# Substitutions in a minibinder against a bacterial CENP-V/GFA domain-containing protein

The surface covered on the target, a bacterial CENP-V/GFA domain-containing protein, consisted mostly of strands and loops, with aromatic side chains lying among charged and polar ones. The binder was a helical protein of 94 residues.

Target sequence: MISASCNCGVVRFELTEAPSTLGACYCSRCRKAGASAMVFIKKESLNWVSGQDQIAVYRPQQPYKYKRCFCKICGTSLGEVLSEEASFPVSANVFDGDLGLQVQFEEHVEDKPSWME

Starting binder: SRALYLRRARNFAKAALRHIAESIRETRNRRYAREARKLARRLREASDERLAEVIEEVLEELIRVQERLGLPRKAISAAEDILAAFQFVMEGRL

Predicted complex (target, then binder):
């Protein structure tokens, strides 16, 4: 079991299967969310422990489609954690332990701020 | 935009090739290695025009081979994750 939580601890979930694909996106939207690092998880692997009802959703303006979830108490970005898709991205930063993954793909590298070098 | 699309596909081709190589080393199954190497060759030989299609085809077939030959769930899951990430990114969902 792989445990995840928001900063205040109100939102908690577990994965029955460890994620294995980590990516980074440097577009302004991911950076503003503080969620440039993401892992893809399977919906069937996600078990809610607590606080699912404390999740807020940002529904983006067209043409963007990434419905960014976050804890409404502490603001922790959770990614697309309420998705109905079979697989979806979740912020890599919410996991309580080290996933042991390296970045496998990068998007919008041209938008990477100089301080992240 | 065609250049960006191709760049994204090339990044995922590298991720798929890395996974294939790792899965061959970890499973130590000669039958699997033979099949997986054929799939890796298809990726390396794909034309720019067909690269995205070939990535999807190769990953789907890789998963089927892994399932048929009884590879560990961890290996199958890794291939599934790469495919899901590929589809998400190539559909412009970021």
């Amino acid at each position: 079991m792989i445990s995840a939580s928001c900063n205040c601890g109100v939102v908690r979930f577990e994965l029955t299967e460890a994620p294995s694909t980590l990516g980074a996106c440097y577009c302004s939207r991911c950076r503003k969310a503080g969620a440039s690092a993401m892992v893809f998880i399977k919906k069937e692997s996600l078990n809610w422990v607590s606080g699912q009802d404390q999740i807020a959703v940002y529904r983006p303006q067209q043409p963007y489609k990434y419905k960014r979830c976050f804890c409404k108490i502490c603001g922790t970005s959770l990614g697309e954690v309420l998705s109905e898709e079979a697989s979806f991205p979740v912020s890599a930063n919410v996991f309580d332990g080290d996933l042991g993954l390296q970045v496998q793909f990068e998007e919008h590298v041209e938008d990477k701020p100089s301080w992240m070098e | 935009s065609r250049a960006l699309y191709l760049r994204r596909a090339r990044n995922f081709a590298k991720a798929a090739l890395r996974h294939i190589a790792e899965s061959i080393r970890e499973t130590r199954n000669r039958r699997y290695a033979r099949e997986a190497r054929k799939l890796a060759r298809r990726l390396r030989e794909a034309s720019d025009e067909r690269l995205a299609e070939v990535i999807e085809e190769v990953l789907e077939e890789l998963i089927r081979v892994q399932e048929r030959l009884g590879l560990p769930r961890k290996a199958i899951s890794a291939a599934e994750d790469i495919l899901a990430a590929f589809q998400f990114v190539m559909e412009g969902r970021l």

All structures and statements about binding here came from computation, not from experiment. Each mutant was made from the best design so far, called the template, and compared with it.

## R7Y

Tyrosine replaced Arg7 in the binder's first helix, which had formed a salt bridge with the target's Glu110. The mutant was predicted to grip about as tightly as the template, which was kept. Tyr7 only grazed the target's Val109 and Glu110, though this may have offset the lost bridge.

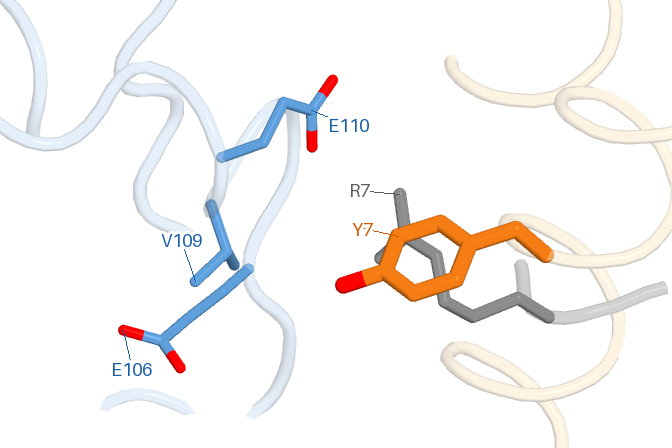
R7Y, with the old side chain in gray, the new one in orange and the target's Glu106, Val109 and Glu110 in blue. Dashes in these pictures mark polar contacts in a single prediction; the text follows the consensus of the predictions, so the two can differ.

## R93N

Arg93, in the binder's terminal loop, had paired with the target's Glu80 and became asparagine. The predicted effect on affinity was beneficial, and this mutant became the template. Asn93 merely brushed the target's Lys65 and Tyr66. Perhaps a short, neutral residue fitted this spot well enough to outweigh the salt bridge.

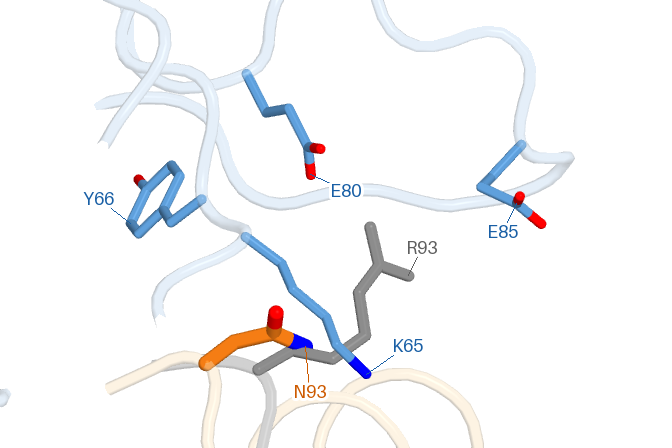
R93N beside the target's Lys65, Tyr66, Glu80 and Glu85.

## L94I

The binder's last residue, Leu94, had rested on the target's Cys25, Met38, Tyr66 and Glu107. With isoleucine in its place, the modelled binder appeared to match the template, so leucine stayed. Ile94 kept those partners and added the target's Cys30, suggesting that the site accepted either hydrophobic shape.

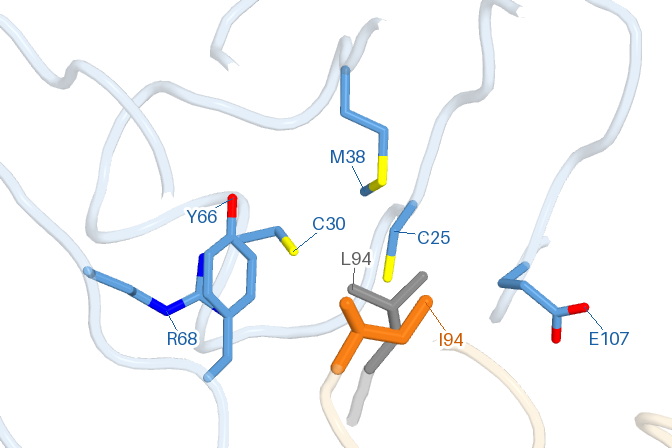
L94I among the target's Cys25, Cys30, Met38, Tyr66 and Glu107.

## V89P

Proline replaced Val89, which had reached from the binder's fourth helix to the target's Phe105 and Glu107. The change seemed to hurt predicted binding and was dropped.

Pro89 made no lasting contact, and the binder shifted. New contacts formed elsewhere, but its Leu94 left the target's Cys25, Met38 and Tyr66. Proline cannot donate a backbone hydrogen bond, so it probably distorted the helix and displaced the tail.

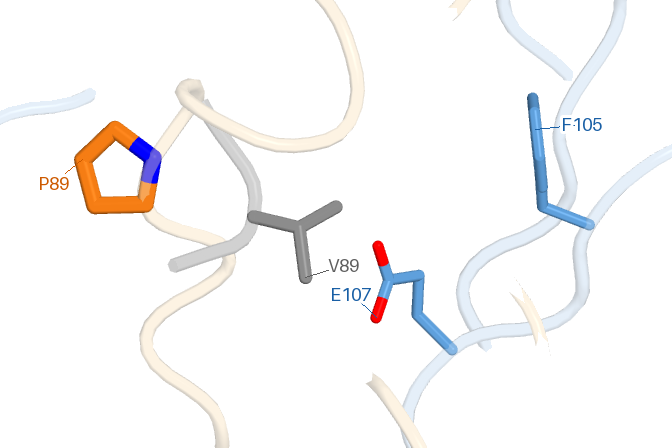
V89P near the target's Phe105 and Glu107.

## R73N

In the template, Arg73 of the fourth helix lay near a like charge, the target's Lys42. Once it became asparagine, the binder was predicted to grip more loosely, so arginine stayed. Asn73 had no steady partner, and relieving a repulsion would not explain the loss. Arginine may have offered some attraction to the target's Glu17, its partner in the starting design.

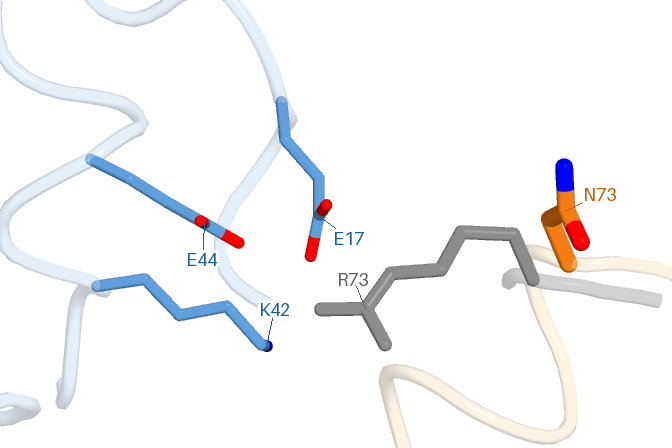
R73N with the target's Glu17, Lys42 and Glu44.

## A15H

Histidine replaced Ala15 in the binder's first helix, which had scarcely reached the target's Gln104 and Phe105. No effect on affinity was expected from the model, and the template stood. His15 settled against Gln104, but the cost of partly burying a polar ring may have cancelled the gain.

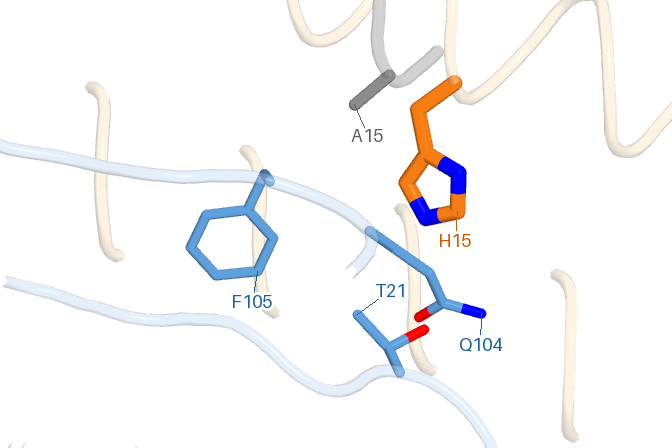
A15H near the target's Thr21, Gln104 and Phe105.

## A15L

The same alanine, at the fringe of the target's Gln104 and Phe105, next became leucine. With A15L in place, the binder appeared to outbind the template in the prediction, and the substitution was carried forward.

Leu15 leaned on Gln104, while the binder's Arg18 lost its hydrogen bond to that residue's backbone. Since histidine had reached the same partner, the advantage probably lay in leucine's hydrophobicity or its preference for helices.

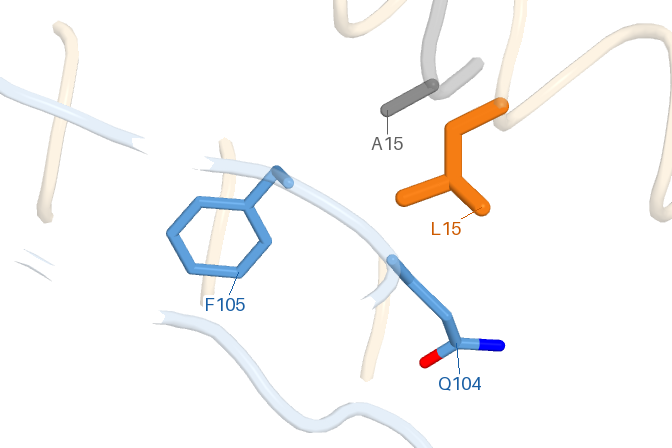
A15L beside the target's Gln104 and Phe105.

## A85Q

Glutamine replaced Ala85, which had sat in the binder's fourth helix against the target's Phe40 and Phe105. The change seemed to weaken computed binding and was discarded.

Gln85 still touched both rings and hydrogen-bonded to the target's Thr21. However, the binder's Asp81 lost a hydrogen bond to the target's Ser20, and the binder's Val89 parted from Phe105. The longer side chain likely crowded a close fit.

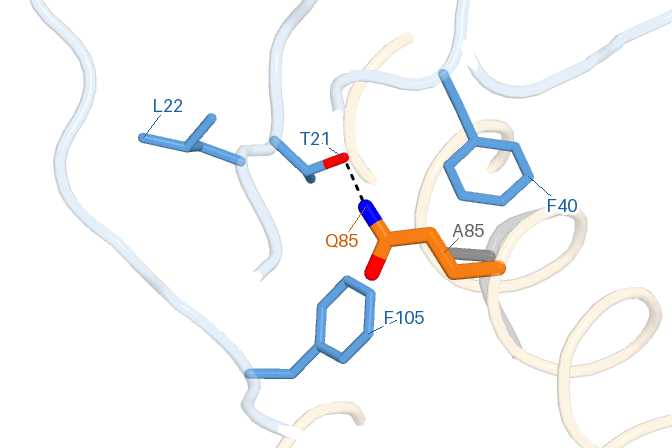
A85Q among the target's Thr21, Leu22, Phe40 and Phe105.

## N93R

The binder's Asn93, in light contact with the target's Lys65 and Tyr66, was returned to arginine. The predicted effect was detrimental, so asparagine remained. Arg93 restored the salt bridge to the target's Glu80, again suggesting that this pairing did not repay the cost of confining and partly dehydrating a long, charged side chain.

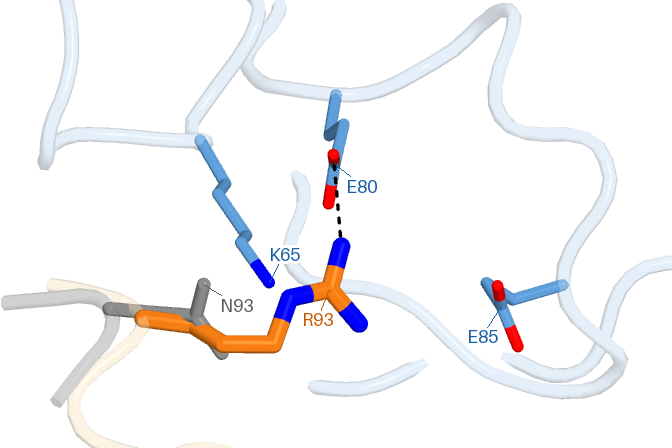
N93R with the target's Lys65, Glu80 and Glu85.

## R7L

The binder's Arg7, still paired with the target's Glu110, became leucine. The modelled mutant appeared to underperform the template and was set aside. Leu7 held no stable contact, whereas tyrosine had at least skimmed the surface. Losing the bridge may have mattered when nothing replaced it, although the two templates differed.

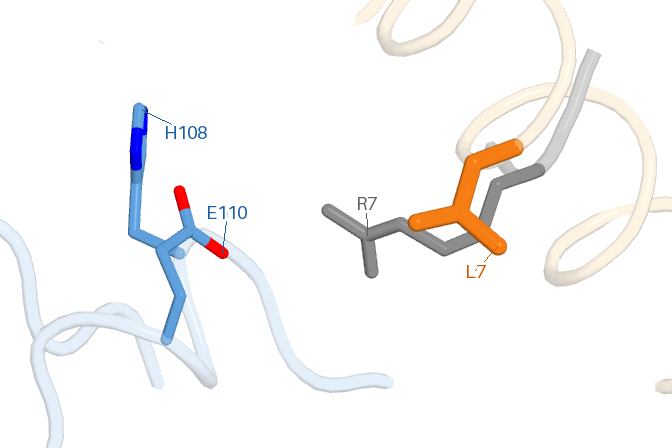
R7L near the target's His108 and Glu110.

## D81F

Asp81, in the binder's fourth helix, had hydrogen-bonded to the side chain and backbone of the target's Ser20 and formed a salt bridge with its Lys42. Once phenylalanine replaced it, the binder was predicted to grip more tightly, making this the new template.

Phe81 nestled against the target's Pro19, Phe40, Ile41 and Lys42. A backbone hydrogen bond formed between binder Glu91 and target Lys65, while one between binder Ser77 and target Lys42 disappeared. Burying nonpolar surface was probably worth more than polar bonds for which water competed.

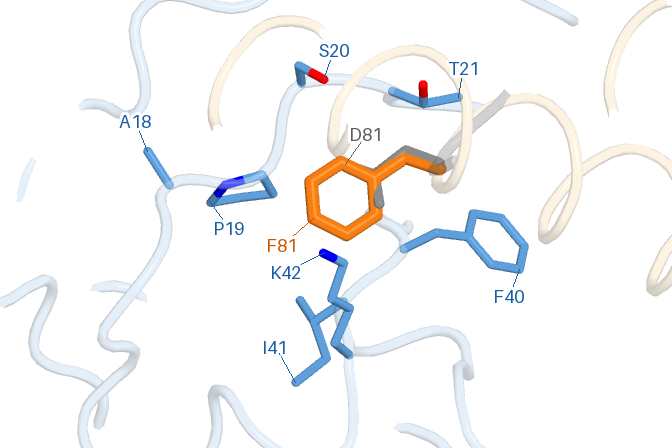
D81F among the target's Pro19, Ser20, Phe40, Ile41 and Lys42.

## G92D

Aspartate replaced Gly92, a residue in the binder's terminal loop with no regular target partner. The change seemed to hurt predicted affinity and was not retained. Asp92 also found no partner, though the binder's Leu94 gained a backbone hydrogen bond to the target's Arg29. The contacts left the result unexplained; the loop may have needed glycine's flexibility.

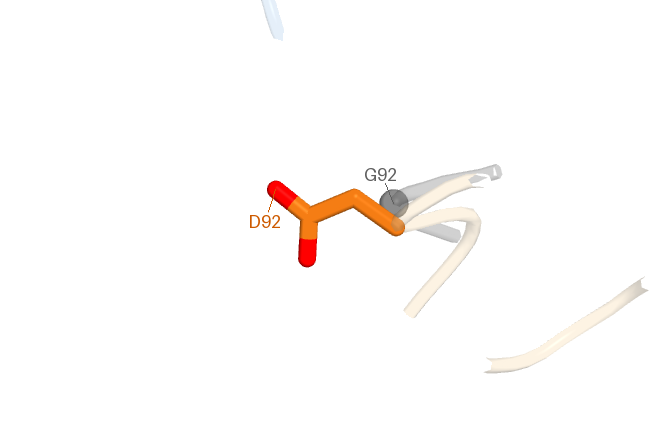
G92D, with no target residue close enough to be drawn.

## F88V

Phe88, in the binder's fourth helix, had lain against the target's Phe40, Tyr66 and Pro89 and became valine. The predicted effect was strongly detrimental, and phenylalanine stayed.

Val88 reached Phe40 and Tyr66 but not Pro89. Nearby polar contacts rearranged, and the binder's Leu94 came away from the target's Glu107. Valine was probably too small to fill this hydrophobic site, and it also favors helices less.

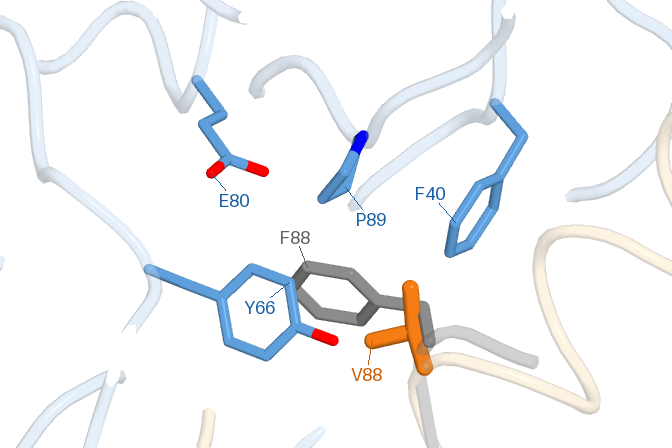
F88V with the target's Phe40, Tyr66, Glu80 and Pro89.

## R8V

Arg8, in the binder's first helix, had lain along the target's Glu107, forming a salt bridge with it and a hydrogen bond with neighboring His108. With valine there, the binder appeared to fall short of the template in computed affinity, so arginine was kept.

Val8 still touched Glu107 but could make neither polar interaction, the likely cause. The binder's Val89 and Glu91 also lost their links to the target's Phe105 and Lys65, respectively.

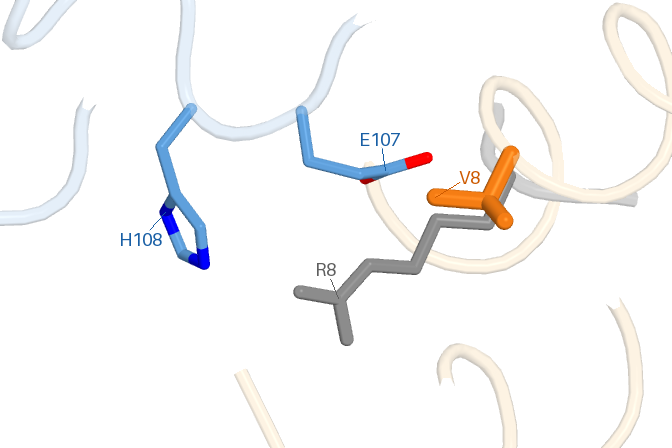
R8V beside the target's Glu107 and His108.

## F12H

Histidine replaced Phe12 of the binder's first helix, which had rested on the target's Phe105. The change seemed to impair modelled binding and was rejected. His12 kept that contact, and the binder's Arg18 regained its hydrogen bond to the backbone of the target's Gln104. A smaller, more polar ring was presumably a poorer partner for Phe105.

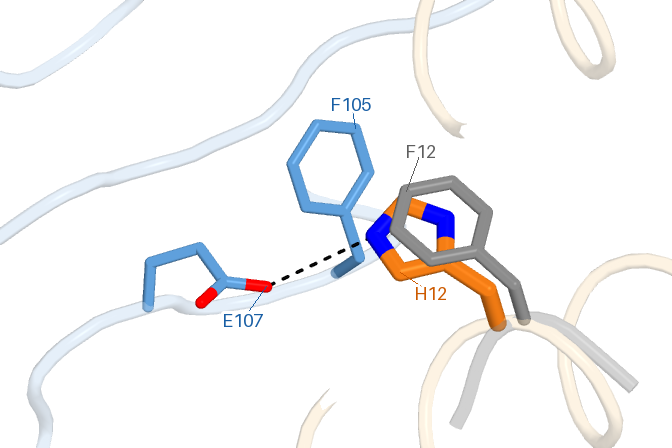
F12H near the target's Phe105 and Glu107.

## E80D

The binder's own Glu80, in the fourth helix, had pressed against the target's Lys42 and formed a salt bridge with it. Once it was shortened to aspartate, the binder was predicted to hold more loosely, and the template stood.

Asp80 kept both interactions, and the binder's Phe81 gained contact with the target's Glu17, so the contacts offered no explanation. Aspartate's lower helix propensity may have contributed.

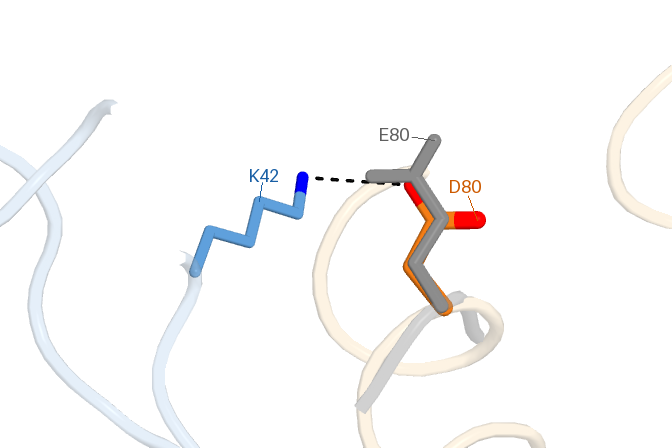
E80D beside the target's Lys42.

## The final design: A15L+D81F+R93N

The best design carried A15L+D81F+R93N and was predicted to bind far better than the starting binder, with a confidently modelled interface.

Final binder: SRALYLRRARNFAKLALRHIAESIRETRNRRYAREARKLARRLREASDERLAEVIEEVLEELIRVQERLGLPRKAISAAEFILAAFQFVMEGNL

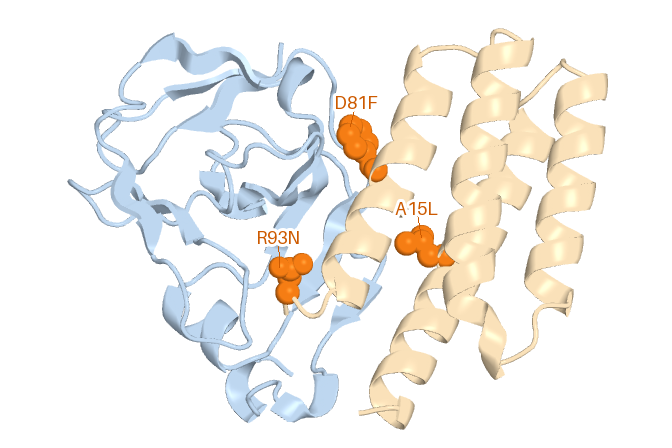
The final complex, with the target in pale blue, the binder in pale orange and the side chains of A15L+D81F+R93N as orange spheres.

## What this target wanted from a binder

The predictions favored a hydrophobic face over the target's Phe40 and Phe105. On the binder, this meant phenylalanines at 12, 81 and 88, a small alanine at 85 and valine at 89. Leucine at 15 and either leucine or isoleucine at 94 extended that face.

Around it, the models preferred long, charged binder side chains: Arg8 for the target's Glu107 and His108, Glu80 for its Lys42, and Arg7 for its Glu110, although tyrosine was tolerated at 7. They also favored the binder's Arg73, Gly92 and Asn93, despite little direct contact.

The binder substitutions to avoid, by these predictions, were proline at 89, glutamine at 85, histidine at 12, aliphatic residues at 7 or 8, aspartate at 80 or 92 and, above all, a small replacement such as valine at 88. Salt bridges had to be judged individually, since predicted binding improved when those at binder positions 81 and 93 were given up.